Mutating an antibody Fv against a TonB C-terminal domain

The target was a TonB C-terminal domain-containing protein from Granulicella sibirica, possibly just one domain of it. The site covered a helix, the loop leading into it and the neighbouring strands.

Target sequence: MHITGSVRVAVVVQPNGLVAKAHALSGHPLLEPAAEQAVRKWKFAPGPGWSSNVVQVRFAFNQKSN

Starting Fv: VH: EVQLLESGGGLVQPGGSLRLSCAASGFTFSDYTMSWVRQAPGKGLEWVSAINSRGSSIYYADSVKGRFTISRDNSKNTLYLQMNSLRAEDTAVYYCVKLMSFRSPDDKNGGESWGRGTTVTVSS VL: QSVLTQPPSVSEAPGQRVTIACSGSSSNIGAGLVSWYQQLPGKAPTLLIYYNNQRPSGVSDRFSGSKSGTSASLAISGLQSEDEADYYCAAFDNSLEELVFGGGTKVTVL

Predicted starting complex, target first:
């Protein structure tokens, strides 16, 4: 089973939980900008400082074999 | 101002080879996914290939797999398409395309841009 | 044969609204990353709509996109003579792992 719609994105998160930057690391090149835009709309829990993480963005595709 | 300038097109016999180049300026080339799209005379658009910003992820249309190779040199701000085993159906205008980026909210170069195209004619 | 289906042409009077249909499948339009391009005569294409309904900076709000199921639509309101062009829909197809296009629709302003 192959899942085409998975993109890994490096994120920089502000203390208020908003994403300041998103940079796709891997995945289909045509999906990378869409993954970056999606992650930039995410909100993380607020914290005392800036943070970095790698998240996986999965696009909803119809994967039924029939 | 984003500029994409394709070159390397021309007339070639079937089975021949050409190397297309796309010189990029006006944006940080190494930050963007790049693509080639072609248009046969009087026909619609056909996606050919894409390469991510680092050059680590590369995909091709089935119609060109095994014959075409996309690459980039980020130190020279240049995208390439090596076309081998050319066929008559490869005759088209080839466009260099800079995809959109959403890396930061203030990216003024975030729009998608297309070059003027370079013409490849494969004819015996 | 283009993967996505568009009417070959549509026409309407100046100031009116025209819509362009784009029909696909669950593997492409159904996945929801539809874009639309305008190609003026003799020019390279330019992006009008991305991700179903979003407009790049600088694109007039007379252009709007929508998607329902495996079909998408571009609407042009307040039709002007400078809107005469070919219009293409596009979508990422997850089965082919390719960007796929419609065959194009010529818009004529009457």
């Amino acid at each position: 089973m192959h899942i085409t719609g998975s993109v890994r994105v490096a994120v920089v998160v502000q203390p208020n939980g908003l994403v300041a930057k998103a940079h796709a690391l891997s995945g289909h090149p045509l999906l990378e900008p869409a993954a970056e835009q999606a992650v930039r709309k995410w909100k993380f829990a607020p914290g005392p400082g800036w943070s970095s993480n790698v998240v996986q963005v999965r696009f909803a595709f119809n994967q039924k074999s029939n | 101002e984003v500029q994409l300038l394709e070159s390397g097109g021309g007339l070639v016999q079937p089975g021949g080879s050409l190397r297309l180049s796309c010189a990029a300026s006006g944006f940080t080339f190494s930050d963007y996914t790049m693509s080639w799209v072609r248009q046969a005379p009087g026909k619609g658009l056909e996606w050919v290939s894409a390469i991510n910003s680092r050059g680590s992820s590369i995909y091709y249309a089935d119609s060109v797999k095994g014959r075409f190779t996309i690459s980039r040199d980020n130190s020279k701000n240049t995208l390439y398409l090596q076309m081998n085993s050319l066929r008559a159906e490869d005759t088209a205008v080839y466009y260099c395309v800079k995809l959109m980026s959403f890396r930061s909210p203030d990216d003024k170069n975030g729009g998608e841009s297309w070059g003027r195209g370079t013409t490849v004619t494969v004819s015996s | 044969q283009s993967v996505l289906t568009q009417p070959p042409s549509v026409s309407e009077a100046p100031g009116q609204r025209v819509t362009i249909a784009c029909s696909g499948s669950s593997s492409n339009i159904g996945a929801g990353l539809v874009s639309w391009y305008q190609q003026l005569p003799g020019k390279a294409p330019t992006l009008l709509i991305y991700y179903n309904n979003q407009r790049p900076s600088g694109v007039s709000d007379r252009f709007s996109g929508s998607k329902s199921g495996t079909s998408a639509s571009l609407a042009i309101s307040g039709l002007q003579s400078e809107d005469e062009a070919d219009y293409y829909c596009a979508a990422f197809d997850n089965s082919l792992e390719e960007l796929v296009f419609g065959g194009g629709t010529k818009v004529t302003v009457l």

Numbering runs sequentially along each chain, not by an antibody scheme. Residues marked heavy-chain or light-chain belong to the binder. All structures and binding effects here were computed, not measured.

Round 1 changed R to A at heavy-chain position 103, in CDR-H3, and predicted binding was about the same. The arginine had packed against target A22 and H23, hydrogen-bonded to H23 and formed a salt bridge with E36. Alanine gave these up but kept the backbone hydrogen bond to A22 and made one to E36, suggesting that the backbone mattered more here. The starting design remained the running best.

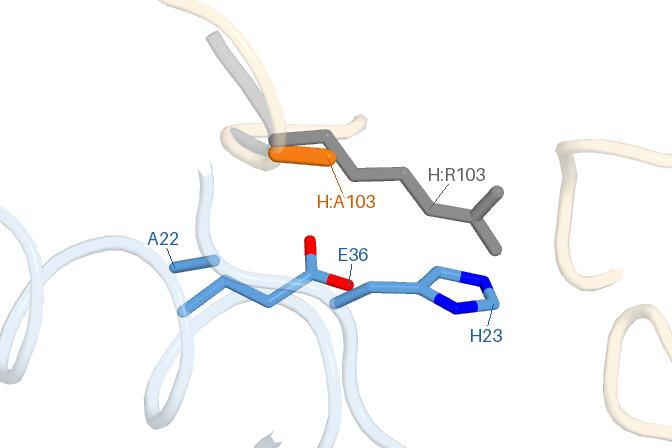
Heavy-chain R to A at position 103 beside target A22, H23 and E36, with the old side chain gray, the new one orange and target residues blue. Only one of the repeated predictions is pictured each time, with dashes for its possible hydrogen bonds; the text goes by what most predictions agree on, which may be fewer bonds.

Round 2 changed I to V at heavy-chain position 51 and L to R at heavy-chain 99, making a poorer predicted binder than the running best. Position 51 only grazed target P29 either way. L99 had rested on target L30 and P33, whereas arginine reached only L30, and light-chain L33 lost target A34. A charge may have suited this nonpolar patch badly. Neither mutation was kept.

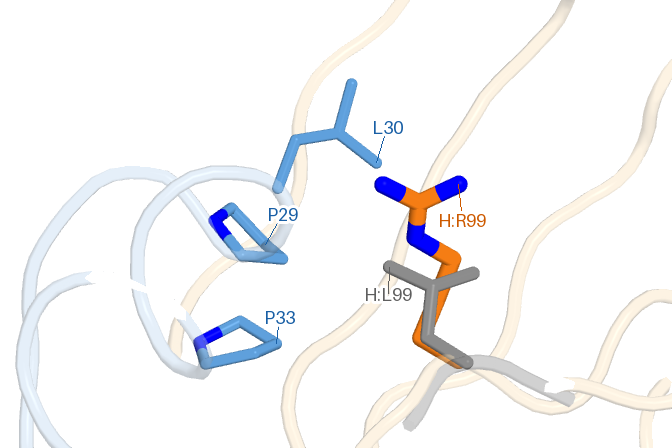
Heavy-chain L to R at position 99, with target P29, L30 and P33.

Round 3 grafted on T to V at heavy-chain position 33, R to A at heavy-chain 103 and E to Q at light-chain 97, improving the modelled grip. V33 met target P29 as threonine had, with a methyl replacing the hydroxyl. Q97 kept its backbone hydrogen bond to target H28 and added packing there. A103 retained the backbone bond to target A22. Since the alanine alone had been neutral, the gain probably involved one or both of the others. This became the running best.

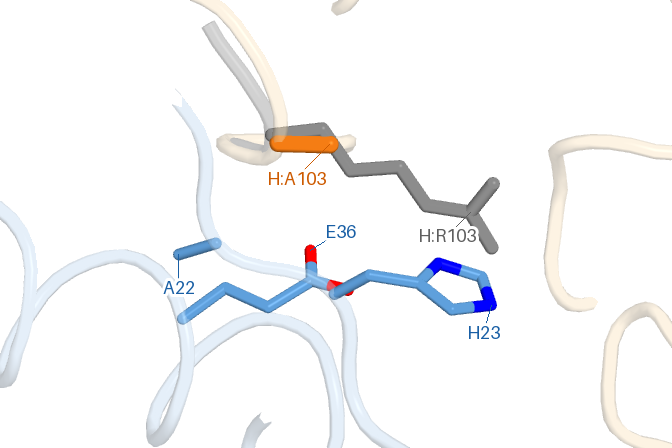
Heavy-chain R to A at position 103, with target A22, H23 and E36.

Round 4 made three light-chain mutations, G to N at position 32, N to G at 94 and Q to E at 97, and the computed outcome was a loss. N32 gained packing on target F61, and position 94 stayed only loosely in contact. E97 gave up the packing on target H28, and light-chain L33 lost target A34. Those losses may have outweighed the new contact. The set was dropped.

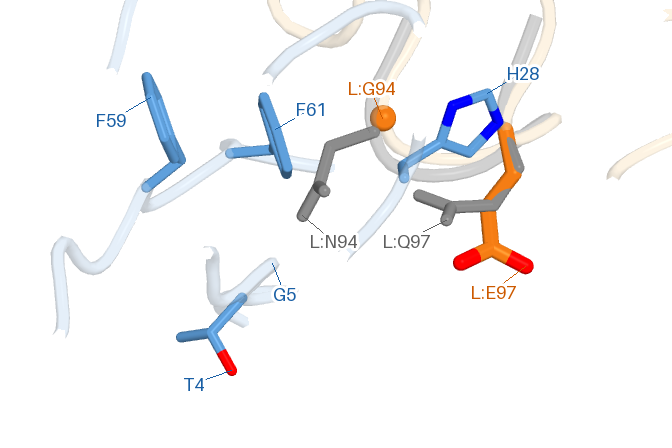
Light-chain Q to E at position 97 and N to G at 94, with target T4, G5, H28, F59 and F61.

Round 5 changed S to N at light-chain position 26, with probably no real difference in predicted affinity. The serine had no lasting contact in the running best, and asparagine only brushed target Q63, apparently too peripheral to matter. Serine stayed.

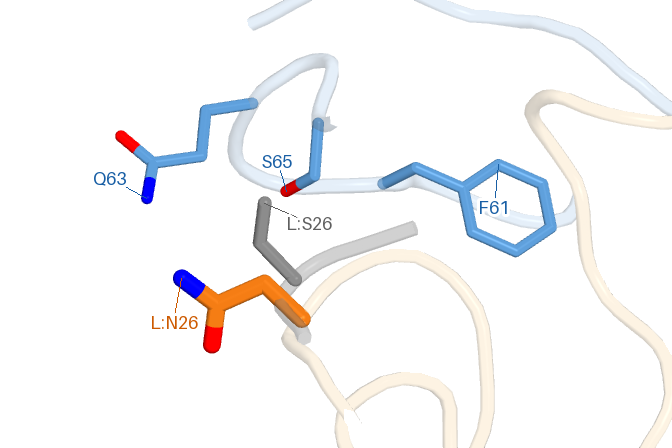
Light-chain S to N at position 26, with target F61, Q63 and S65.

Round 6 introduced N to Y at heavy-chain position 52 and L to Y at light-chain 33, and the computed verdict was severe impairment. N52 had packed on target P29 and E32 and hydrogen-bonded to E32, while L33 had lain against target A34 and F59. The variant could not be placed reliably on the target. Either ring may have been too bulky, and both were discarded.

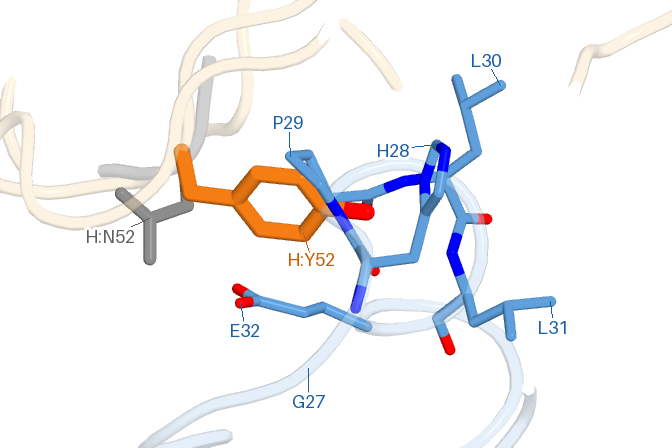
Heavy-chain N to Y at position 52, laid onto the earlier design's pose, with target G27 through E32.

Round 7 gave the binder S to P at heavy-chain position 101, and it was expected to bind far worse. The serine had only skimmed target E36, yet with proline no dependable binding pose emerged. That light contact did not explain the result. Proline removes a backbone NH and restricts the chain, so it may have distorted CDR-H3. It was not kept.

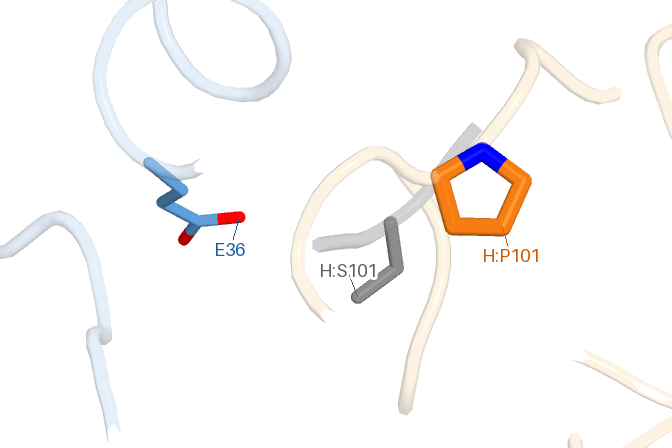
Heavy-chain S to P at position 101, with target E36.

Round 8 changed R to Y at heavy-chain position 54, S to K at heavy-chain 101 and Y to R at light-chain 50, giving a weaker predicted binder than the running best. Both heavy-chain positions had been marginal contacts. Now Y54 packed on target H23 and L25, K101 formed a salt bridge with E36, and both hydrogen-bonded to H23. Framework position 50 still only grazed target Q37. Light-chain F92 gained target F61, while light-chain L33 lost target A34. The mostly richer contacts did not explain the decline, and the set was dropped.

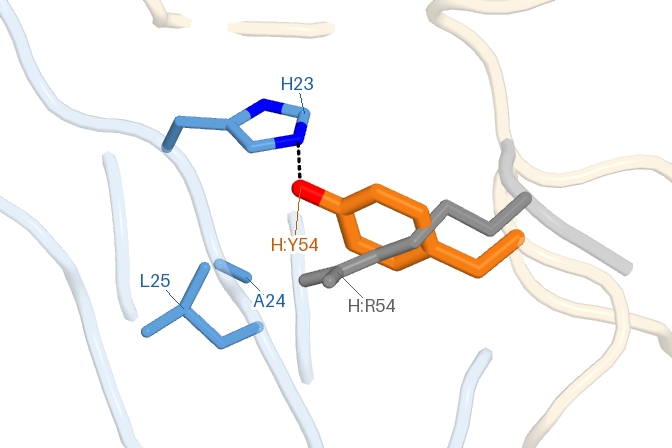
Heavy-chain R to Y at position 54, with target H23, A24 and L25.

Round 9 grafted on S to D at heavy-chain position 104, which tightened the modelled grip. Serine had only brushed target A20 and R40. Aspartate packed against target K21 and formed a salt bridge with it, and neighbouring heavy-chain A103 gained packing on target H23. This lone mutation likely helped by pairing its negative charge with the lysine. It joined the running best.

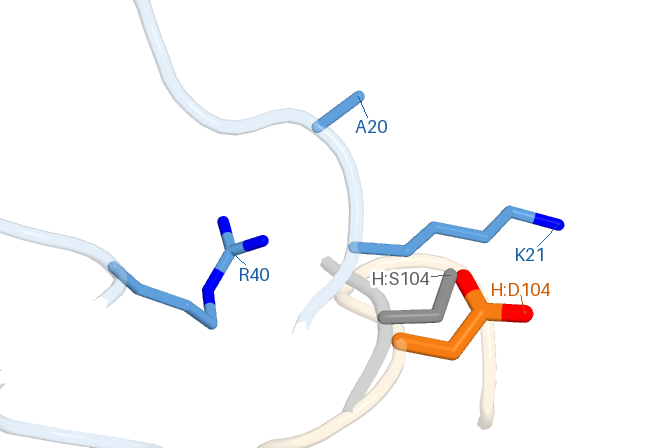
Heavy-chain S to D at position 104, with target A20, K21 and R40.

Round 10 combined R to H at heavy-chain position 54, Y to W at light-chain 51 and N to E at light-chain 94, for a large computed loss. H54 lost the arginine's faint contact with target L25. W51 added target P33 to the packing on A34 and Q37 but lacked the tyrosine's hydrogen bond to the A34 backbone. Light-chain Q54 also lost its bond to target Q37. E94 gave up packing on target F61 and only grazed F59 and A60, perhaps because a carboxylate suited that nonpolar surface poorly. None was kept.

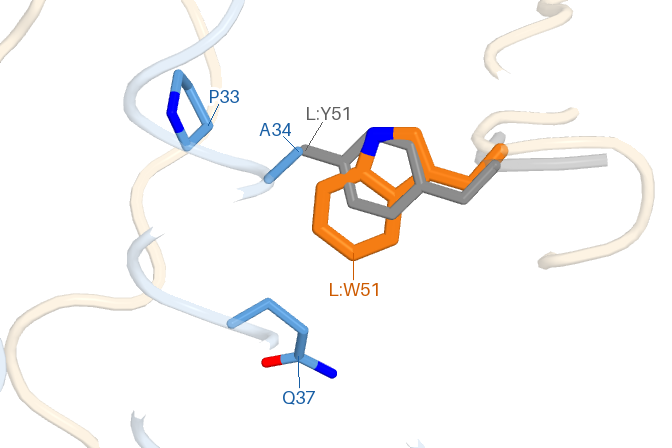
Light-chain Y to W at position 51, with target P33, A34 and Q37.

Round 11 changed R to Y at heavy-chain position 54, A to Y at light-chain 31 and Y to R at light-chain 51, with a large drop in predicted affinity. Y54 again engaged target H23 and L25. Y31 traded the alanine's packing on target F61 for packing and a backbone bond at F59. R51 hydrogen-bonded to target Q37, while light-chain Q54 ceased to. The arginine also lost the ring's packing on the helix and sat near target K41, so charge repulsion may have contributed. The running best stood.

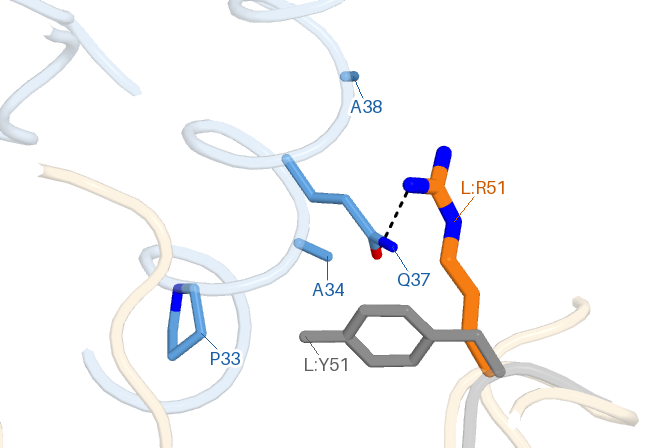
Light-chain Y to R at position 51, with target P33, A34, Q37 and A38.

Round 12 introduced three heavy-chain mutations, A to I at position 50, I to R at 51 and D to Q at 104, and modelled binding was badly impaired. A50 had sat against target P29 and L30, I51 had grazed P29, and D104 had paired with K21. No trustworthy pose was found. Crowding at position 50 and removal of the charge at 104 were plausible causes but could not be separated. All were discarded.

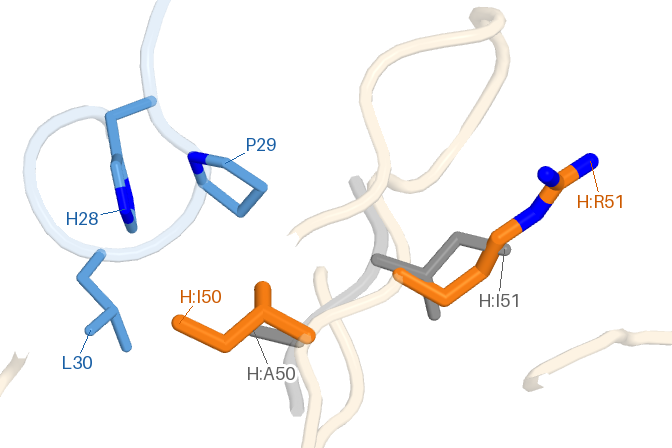
Heavy-chain A to I at position 50 and I to R at 51, laid onto the earlier design's pose, with target H28, P29 and L30.

Round 13 gave the light chain Y to F at position 51 and N to L at 94, and the binder was expected to bind better. F51 lost the hydrogen bond to target A34 but packed on P33, A34 and Q37. Where asparagine had packed only on target F61, L94 covered L31, F59, A60 and F61, and its backbone hydrogen-bonded to T4. Heavy-chain W47 and M100 gained target H28 and P33 respectively, and light-chain S26 bonded to the target N62 backbone. Broader nonpolar burial apparently outweighed lost hydrogen bonds, including those to target E32 and Q37, though neither mutation was tested alone. Both entered the running best.

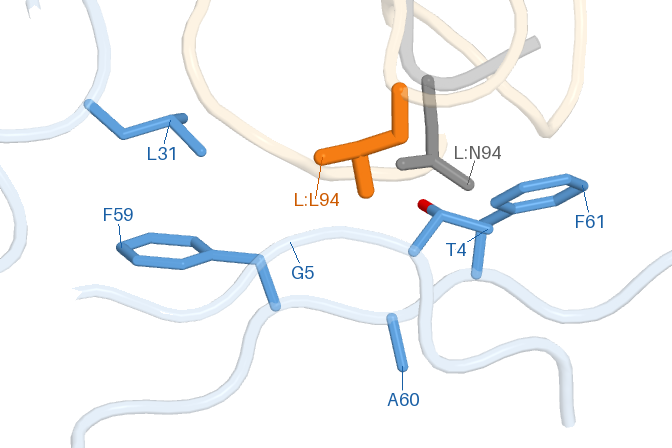
Light-chain N to L at position 94, with target T4, G5, L31, F59, A60 and F61.

Round 14 changed S to H at heavy-chain position 101 and L back to N at light-chain 94, making a much poorer predicted binder. S101 had by now been hydrogen-bonded to target E36, which histidine only brushed. N94 lost the leucine's packing and its bond to target T4, and light-chain S26 and S27 lost their contacts too. This fitted a preference for leucine, although the histidine may have shared the blame. Neither was kept.

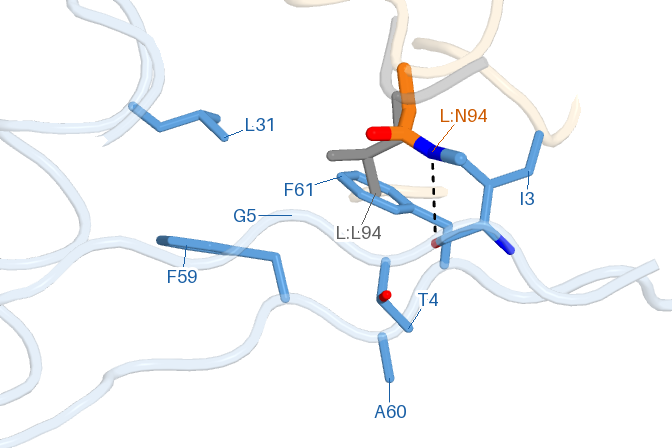
Light-chain L to N at position 94, with target I3, T4, G5, L31, F59, A60 and F61.

Round 15 grafted on M to V at heavy-chain position 100, leaving the modelled grip essentially unchanged. Both side chains packed on target P33, so either nonpolar residue seemed adequate. Heavy-chain L99 regained target P33 and light-chain Q54 its bond to target Q37, without evident benefit. Methionine stayed.

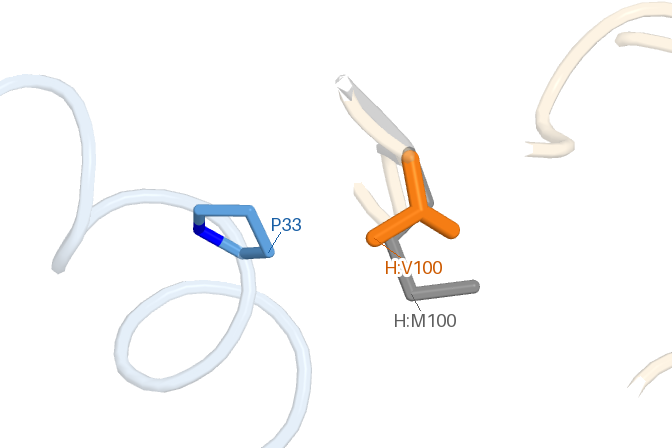
Heavy-chain M to V at position 100, with target P33.

Round 16 changed Y to T at light-chain position 50 and F to N at light-chain 92, and the computed outcome was a large loss. T50 lost a faint contact with target Q37. F92 had packed on target H28, L30 and L31, whereas asparagine packed only on L31 and hydrogen-bonded to the L30 backbone. Light-chain L33 also lost target A34 and F59. A small polar group probably could not replace the ring in this hydrophobic centre. The pair was dropped.

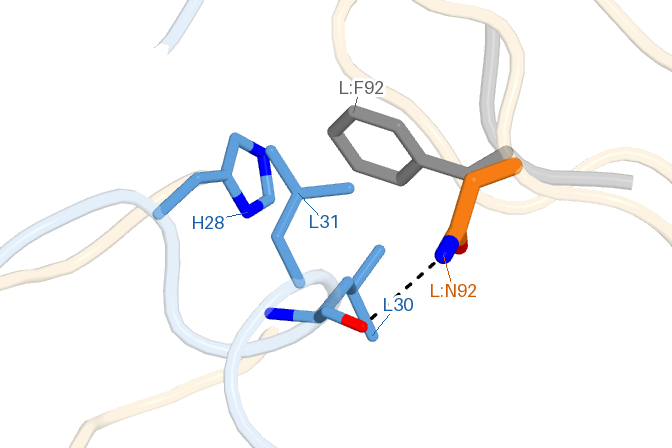
Light-chain F to N at position 92, with target H28, L30 and L31.

The overall best came from round 13 and was predicted to bind far better than the start, with a confidently modelled interface. It carried heavy-chain V33, A103 and D104 and light-chain F51, L94 and Q97.

Final Fv: VH: EVQLLESGGGLVQPGGSLRLSCAASGFTFSDYVMSWVRQAPGKGLEWVSAINSRGSSIYYADSVKGRFTISRDNSKNTLYLQMNSLRAEDTAVYYCVKLMSFADPDDKNGGESWGRGTTVTVSS VL: QSVLTQPPSVSEAPGQRVTIACSGSSSNIGAGLVSWYQQLPGKAPTLLIYFNNQRPSGVSDRFSGSKSGTSASLAISGLQSEDEADYYCAAFDLSLQELVFGGGTKVTVL

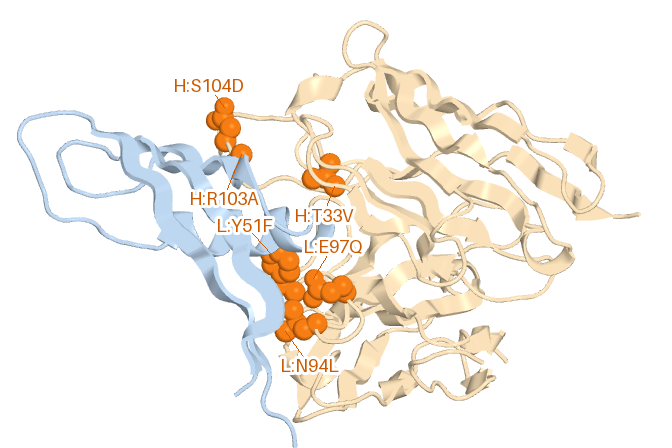
The final complex, with the target pale blue, the binder pale orange and side chains that differ from the start as orange spheres.

The predictions favored a largely nonpolar cover over target H28 to L31, supplied by heavy-chain V33, W47, A50, Y59 and L99 and light-chain F92, with light-chain Q97 against H28. Along the target helix they favored rings at heavy-chain 102 and light-chain 51, and a nonpolar residue at heavy-chain 100. Target F59 and F61 suited leucines at light-chain 33 and 94. At the edge, the best-supported choice was an acid at heavy-chain 104 facing target K21, while heavy-chain 103 could be small as long as its backbone met target A22.

The predictions disfavored proline at heavy-chain 101. Less certainly, because these came in combinations, they argued against extra bulk at heavy-chain 50, 52 and 101 or light-chain 33, arginine at heavy-chain 99 or light-chain 51, and polar replacements at light-chain 92 and 94. Added hydrogen bonds did not rescue designs that lost nonpolar packing.